User: The target is UPF0147 protein Ferp_1430, from Archaea.

Target sequence: MNEALKNALDILNKIIHDDSVPRNVRRVASEIKEELSSGENIAVKAATAISTLEELSADPNLPMHVRTMIWNLTSQLERLAVE

Starting nanobody, numbered sequentially along the chain: QVQLVESGGGSVQAGGSLRLSCAASGVTSSNLDMGWFRQAPGKQREFVAAISMSDGSTYYADSVKGRFTITRDNAKNTMYLQMDSLKPEDTAVYYCNAHVLGSGPLRGTYWGQGTQVTVSS

Co-folded model of the target and the binder:
Amino acid sequence: MNEALKNALDILNKIIHDDSVPRNVRRVASEIKEELSSGENIAVKAATAISTLEELSADPNLPMHVRTMIWNLTSQLERLAVE
Amino acid sequence: QVQLVESGGGSVQAGGSLRLSCAASGVTSSNLDMGWFRQAPGKQREFVAAISMSDGSTYYADSVKGRFTITRDNAKNTMYLQMDSLKPEDTAVYYCNAHVLGSGPLRGTYWGQGTQVTVSS
Repeated sequence: MNEALKNALDILNKIIHDDSVPRNVRRVASEIKEELSSGENIAVKAATAISTLEELSADPNLPMHVRTMIWNLTSQLERLAVE
Repeated sequence: QVQLVESGGGSVQAGGSLRLSCAASGVTSSNLDMGWFRQAPGKQREFVAAISMSDGSTYYADSVKGRFTITRDNAKNTMYLQMDSLKPEDTAVYYCNAHVLGSGPLRGTYWGQGTQVTVSS
């Protein structure tokens, strides 16, 4: 299978289960995980996810580890979003 | 145009030290995060460490915490990774990475070409 997808799901799981991550970020990560787990329209769903994460990551008040996890996640999603 | 230039890779015996550098050009240090990822043969790229160039806060992967130290020199727009107590499992190509906050992940993310680090037992 696509290793970028496996990595993205792993990062999403880490975000979802990290209580130090703000609730709105954890909720978005859970929604993205469900969308990508369907196996359909992965490229479109990855592109949509990048847009949502971009808005979240623009907040410089997010803890550094959260920004870094989003950064790493986005790099994996970019490989999935073929355009 | 943003460019990242890595240096400092090489070979060392286990227990040794190396220091990696990454100089950024074409970008200011305000609203910039920089970091290191690494990729060992046959493995996926993994996060190593990151630093905010604006306020100096840092974050480390658990596998390197206590052994690696990331620092910055804003006058040179450069970050450094001091790698101490190196182990053979640290062998990888190390990539400098930069993210401009507020520019979007696709357009605001930049990668260097990578530098090889080899740790022999």

All structures and effects on binding here are a model's predictions, presumably reasonable but not measured.

How is the D33->F variant predicted to fare against the starting design?

Expert: It fares worse. The binder's D33, in CDR1, forms a salt bridge with target R67 and lies against target M64. Phenylalanine has no charge to offer that arginine, which may be why the variant cannot be placed with confidence. The starting design remains the parent.

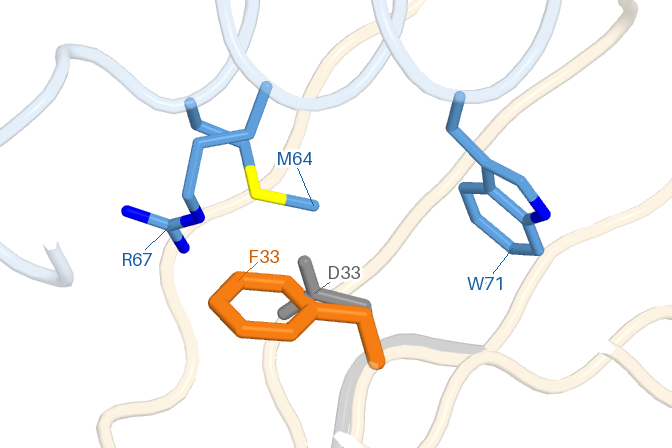
D33->F laid onto the earlier pose near target M64, R67 and W71, with the old side chain gray, the new one orange and target residues blue. Only one of the repeated predictions is pictured each time, with dashes for its possible hydrogen bonds; some don't hold up in repeat predictions, and the text doesn't count them.

User: Up, down or flat: what does H99->R in CDR3 do to predicted binding?

Expert: Up, by a lot. Histidine only rests against target W71. Arginine keeps that contact and hydrogen bonds to target S57 and the backbone of target E54, probably thanks to its longer reach and polar tip. The binder's L101 also gains contact with target A58 and P60, and its N31 with P60. This becomes the parent.

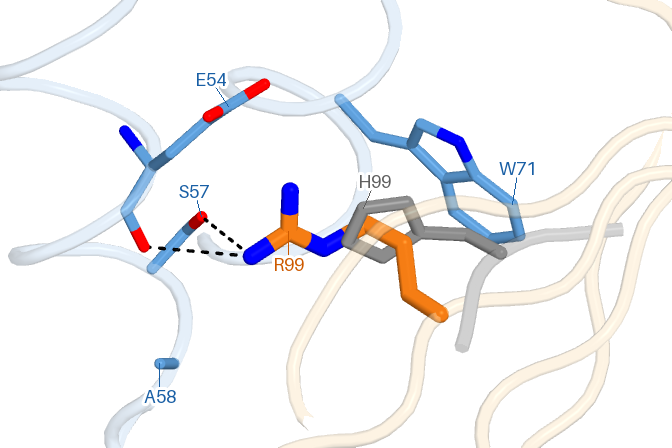
H99->R beside target E54, S57, A58 and W71.

User: With D33->W and L106->R, is the binder expected to hold on as well as before?

Expert: No, far less well, and no reliable pose emerges. The binder's L106, in CDR3, has no stable contact to lose, whereas D33 gives up its salt bridge to target R67. That loss is the likelier cause, though the edits are not separated. Neither is kept.

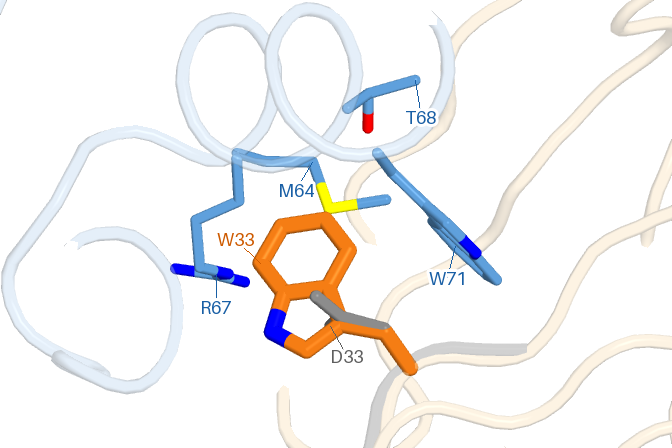
D33->W laid onto the earlier pose near target M64, R67, T68 and W71.

User: How does the variant with S30->D and N97->G compare with the parent in the predictions?

Expert: It fares far better. CDR1 position 30 makes no lasting contact either way. At the base of CDR3, N97 hydrogen bonds to target W71 and presses against it, while glycine hardly reaches it. The binder's W111 now meets W71, so removing a side chain may let the rings settle together. The credit cannot be divided, and both edits carry forward.

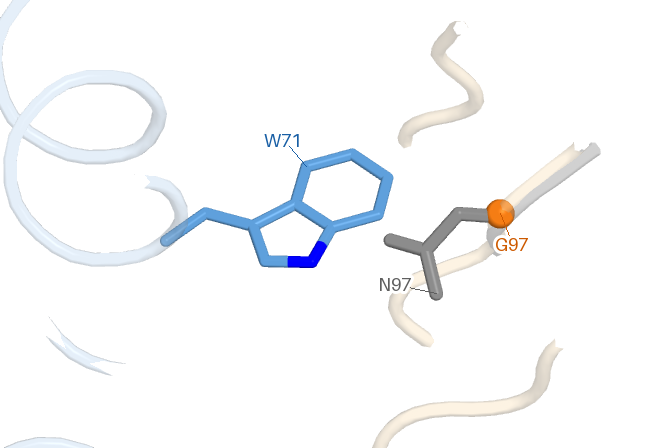
N97->G next to target W71.

User: Is predicted binding up, down or flat with R99->T and G102->D?

Expert: Down sharply, with no trustworthy pose. Threonine is probably too short to replace R99's hydrogen bond to target S57 and its contact with W71. The binder's G102, also in CDR3, makes a backbone hydrogen bond with the backbone of target A58, which an added side chain could disturb. Either edit might be responsible, and the parent stays.

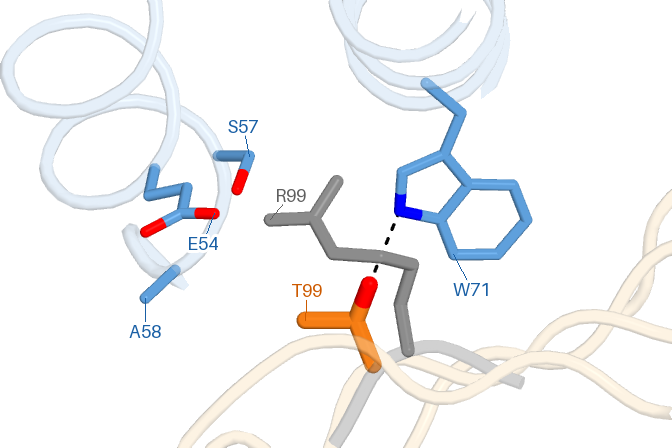
R99->T near target E54, S57, A58 and W71.

User: Does the L101->Y variant still hold the target as well in the model?

Expert: Yes, about as well. Like leucine, tyrosine in this CDR3 position covers target A58, P60 and R67, and it adds a hydrogen bond to R67. The binder's Y59 gains target M64, but its N31 loses target P60, so the changes may cancel. The parent keeps leucine.

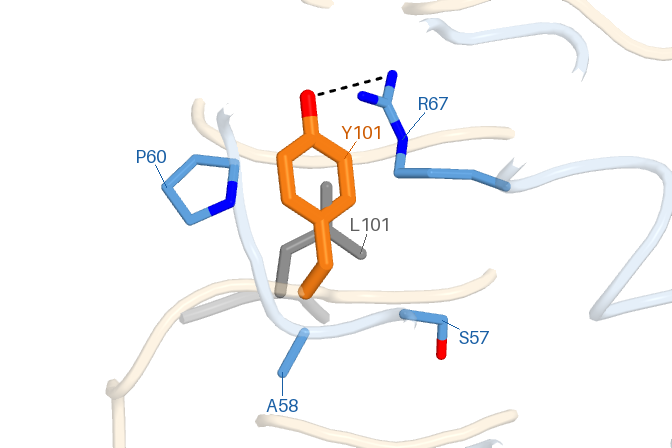
L101->Y among target S57, A58, P60 and R67.

User: Briefly, how is S52->D in CDR2 predicted to fare?

Expert: About equally. Serine only grazes target M64 and R67, while aspartate forms a salt bridge with R67. The binder's Y59 picks up target M64, and its Q44 loses a hydrogen bond to target R79. With D33 already pairing with R67, another acid may add little. The edit is not kept.

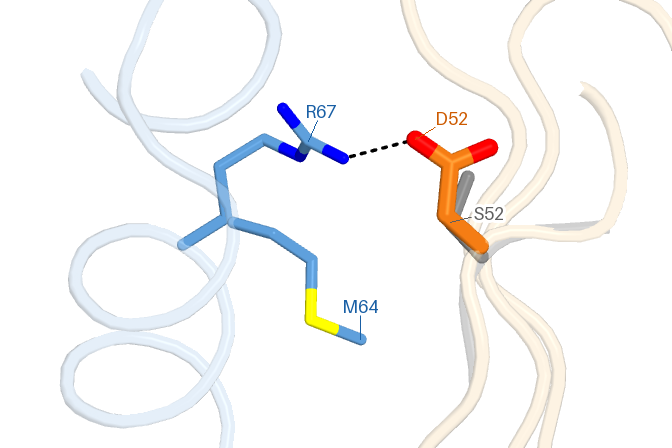
S52->D beside target M64 and R67.

User: Up, down or flat for predicted binding with D33->W and Y59->F?

Expert: Far down, and the model finds no convincing placement. In the parent, Y59 of CDR2 lies along target H65, T68 and M69, and phenylalanine removes only its hydroxyl. Tryptophan removes D33's charge pairing with target R67 and adds bulk, making it the stronger suspect, though it is not isolated. The parent stands.

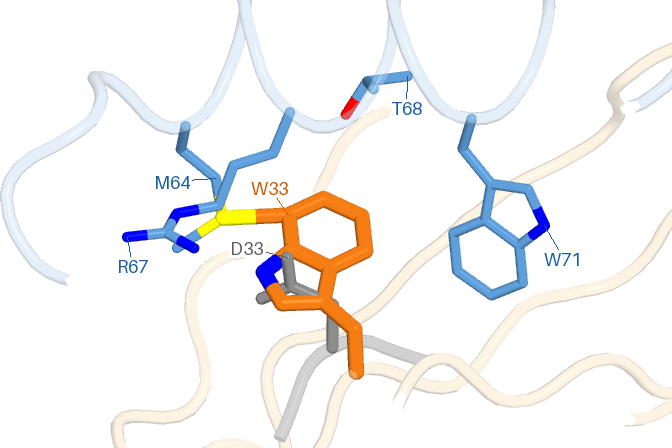
D33->W near target M64, R67, T68 and W71.

User: Is the D33->I variant expected to hold on as well as the parent?

Expert: No, much less well. Isoleucine touches target M64, R67 and W71, but the salt bridge is gone. The binder's L101 also loses target A58 and P60, and its N31 loses P60. Since a smaller hydrophobic residue suffers too, this position seems to need the charge, and D33 stays.

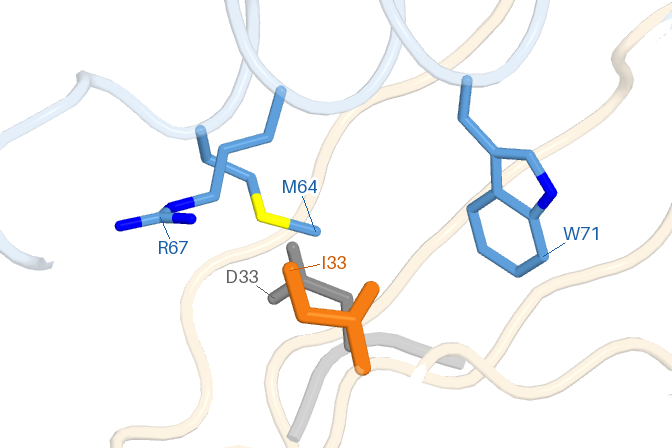
D33->I among target M64, R67 and W71.

User: How does the variant with G97->N and R99->K fare in the predictions?

Expert: Far worse. Lysine keeps the hydrogen bond to target S57 and the contact with W71, and adds a salt bridge to target E54, so its contacts do not explain the drop. The restored asparagine only brushes W71, and the binder's W111 loses that residue. This fits the idea that position 97 should leave room, but lysine may share the blame. Neither edit is kept.

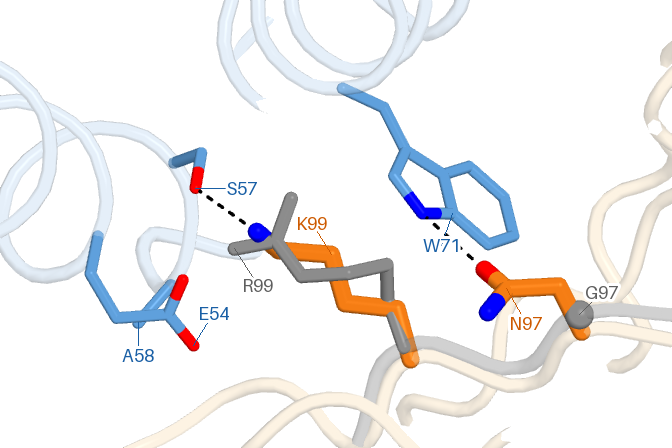
R99->K and G97->N near target E54, S57, A58 and W71.

User: Does G35->F, in CDR1, send predicted binding up, down or flat?

Expert: Down, by a wide margin. Glycine scarcely meets target W71, and phenylalanine sits against it. But the binder's framework contacts rearrange: F37 loses target N72, R45 loses its backbone hydrogen bond to target Q76, and Q44 trades a hydrogen bond to target R79 for one to N7. The ring may be wedging the surfaces out of register. The parent keeps glycine.

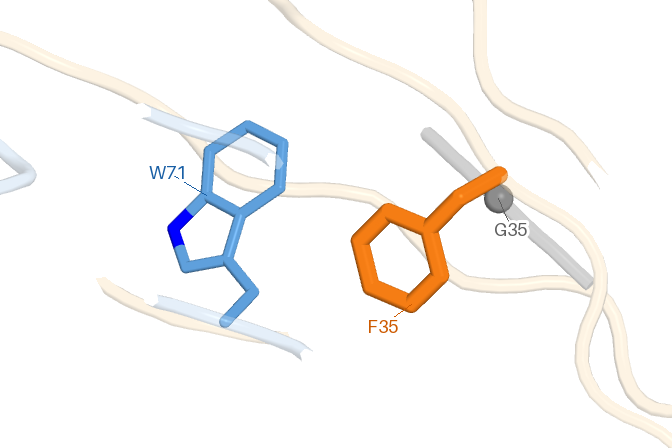
G35->F next to target W71.

User: With S52->F and R99->G, does the modelled binder hold on as well?

Expert: No, far less well, and its pose is uncertain. Glycine removes the side chain that reaches target S57 and W71, while phenylalanine puts bulk where serine only skims target M64 and R67. Both could hurt, and the parent is unchanged.

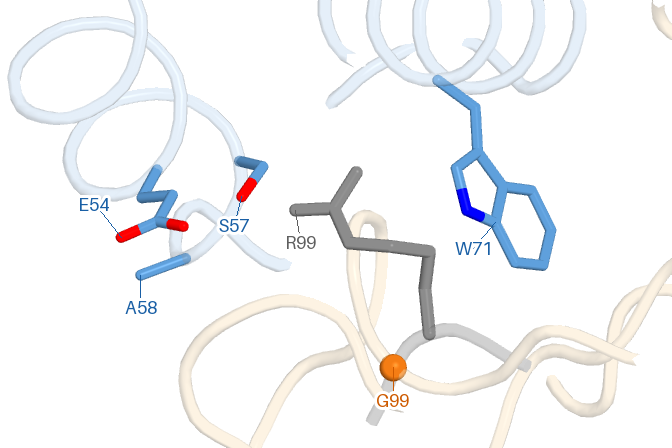
R99->G near target E54, S57, A58 and W71.

User: In short, how is L101->K predicted to fare?

Expert: Worse. Lysine still touches target P60 and R67 but loses A58, and the binder's N31 loses P60. It also puts a positive charge close to R67, where repulsion is a plausible cost that leucine and tyrosine avoid. The edit is dropped.

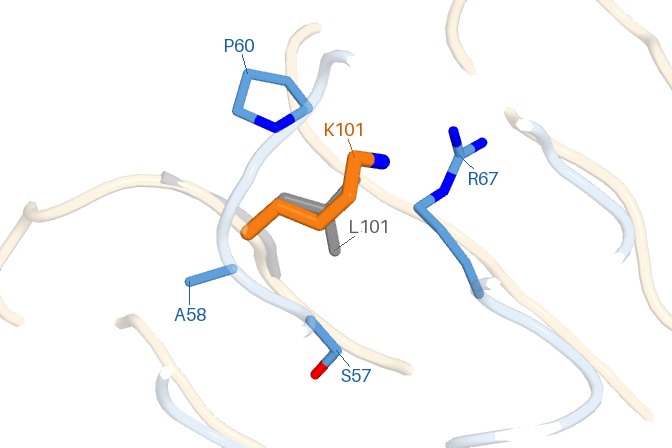
L101->K among target S57, A58, P60 and R67.

User: Up, down or flat: how do L101->Y and T109->Y affect predicted binding?

Expert: Up. Y101 again keeps leucine's contacts and hydrogen bonds to target R67. Further along CDR3, T109 hardly reaches target E54 and W71, whereas tyrosine rests on W71. The binder's R99 also gains a salt bridge and a hydrogen bond to the backbone at E54. Since L101->Y alone is flat, the gain probably comes from Y109 or the pairing. This becomes the parent.

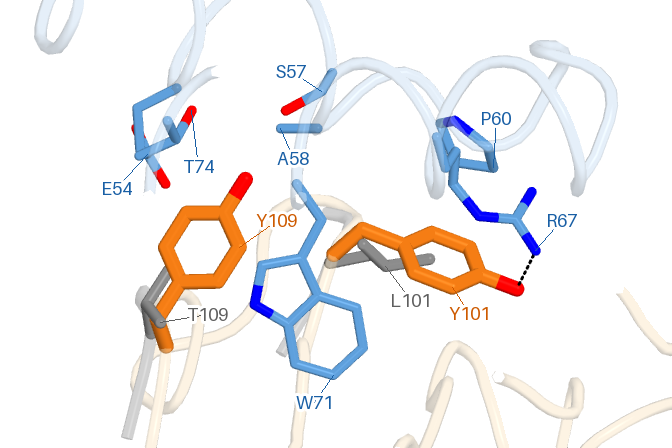
L101->Y and T109->Y with target E54, S57, A58, P60, R67, W71 and T74.

User: Is the variant with Y59->R and Y101->G expected to hold on as well?

Expert: No, less well. Arginine keeps Y59's contacts with target H65 and T68 but not M64. Glycine gives up Y101's hold on target A58, P60 and R67, and the binder's R99 loses its bonds to target E54. The emptied position 101 is a plausible cause, though arginine may contribute. Both tyrosines stay.

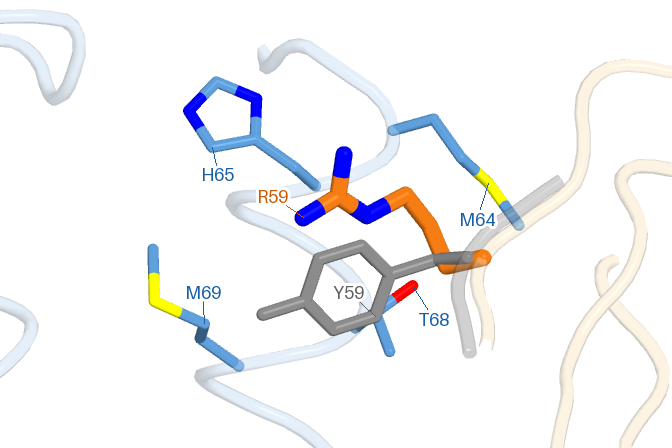
Y59->R beside target M64, H65, T68 and M69.

User: How do D33->Y and Y109->T fare against the parent in the model?

Expert: Far worse. Y33 touches target M64, R67 and W71 but cannot form the salt bridge, and T109 only brushes target E54 and W71. The binder's F37 also loses target S75, and its Y59 loses M64. Each edit removes an interaction that looks useful, so neither takes sole blame and neither is kept.

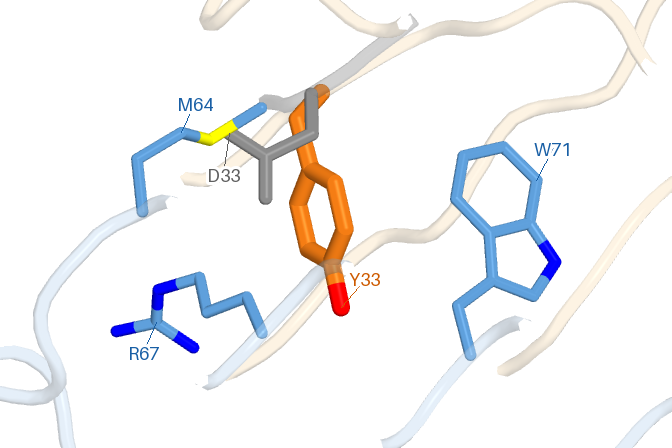
D33->Y among target M64, R67 and W71.

User: Is predicted binding up, down or flat with the binder edits S57->T and Y109->N?

Expert: Down. In CDR2, threonine touches target M64 just as serine does. Asparagine replaces Y109's ring contact on target W71 with a hydrogen bond, and the binder's R99 loses its salt bridge to target E54. This suggests that W71 prefers broad contact to a small polar partner, though the edits are not separated. The parent stays.

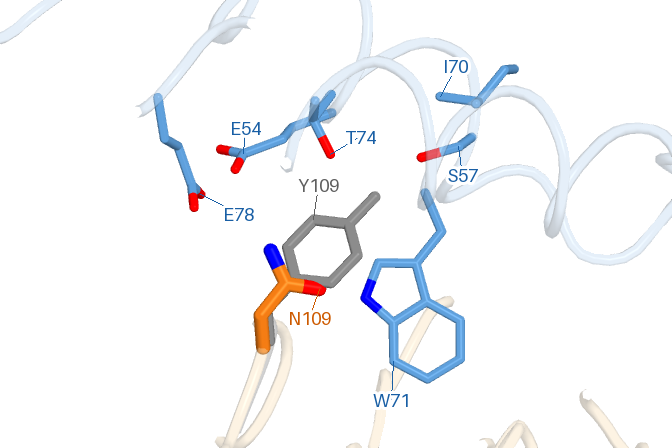
Y109->N near target E54, S57, I70, W71, T74 and E78.

User: Does the Y101->V variant hold on as well in the prediction?

Expert: No, much less well. Valine retains only target P60, losing A58 and R67 along with the hydrogen bond. The binder's R99 also shifts away from target E54 toward target S57. Valine seems too short to span the patch that leucine and tyrosine cover, although the contacts do not explain why this drop exceeds that of the variant with glycine here. Y101 stays.

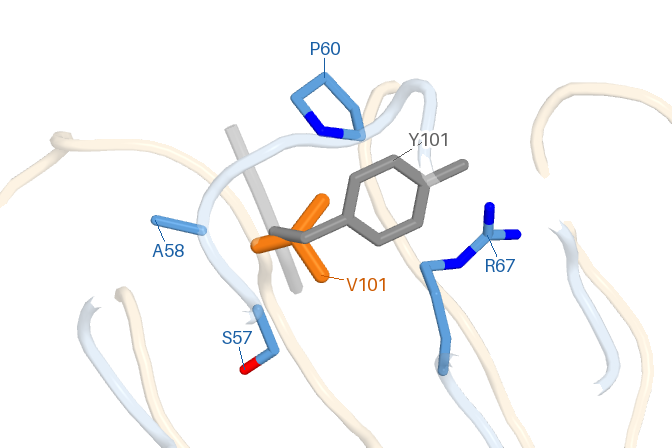
Y101->V among target S57, A58, P60 and R67.

User: Which design is best overall, and what does this target want from a binder?

Expert: The best carries S30->D, N97->G, H99->R, L101->Y and T109->Y. It is predicted to bind far better than the start, with a confidently modelled interface.

Its sequence: QVQLVESGGGSVQAGGSLRLSCAASGVTSDNLDMGWFRQAPGKQREFVAAISMSDGSTYYADSVKGRFTITRDNAKNTMYLQMDSLKPEDTAVYYCGARVYGSGPLRGYYWGQGTQVTVSS

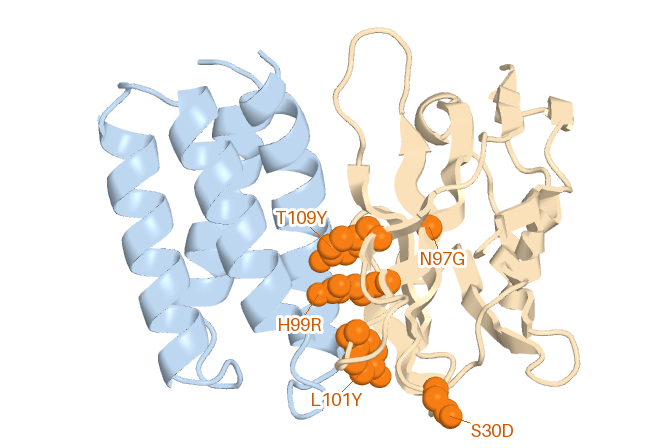
The whole final complex, with the target pale blue, the binder pale orange and side chains that differ from the start as orange spheres.

On this largely helical site, the predictions favor aspartate at binder position 33 to pair with target R67, and arginine at 99 to reach target E54, S57 and W71. At 101 they favor a large uncharged side chain spanning target A58, P60 and R67. Target W71 appears to want aromatic neighbors, the binder's F37, Y109 and W111, with glycines at 35 and 97 leaving room.

Around that core, the binder's Y59 and F47 lie against the target helix near T68, its Q44 and R45 reach target R79 and Q76, and in CDR3 its G102 bonds to the backbone of target A58 while R107 pairs with target E54. These contacts are not tested by single edits.

The predictions argue against hydrophobic or aromatic replacements at 33, bulk at 35, and a positive or short side chain at 101. From paired edits only, they also disfavor shortening 99 or 109. An added salt bridge or hydrogen bond is not enough in itself, and the favored designs are those that keep these contacts together.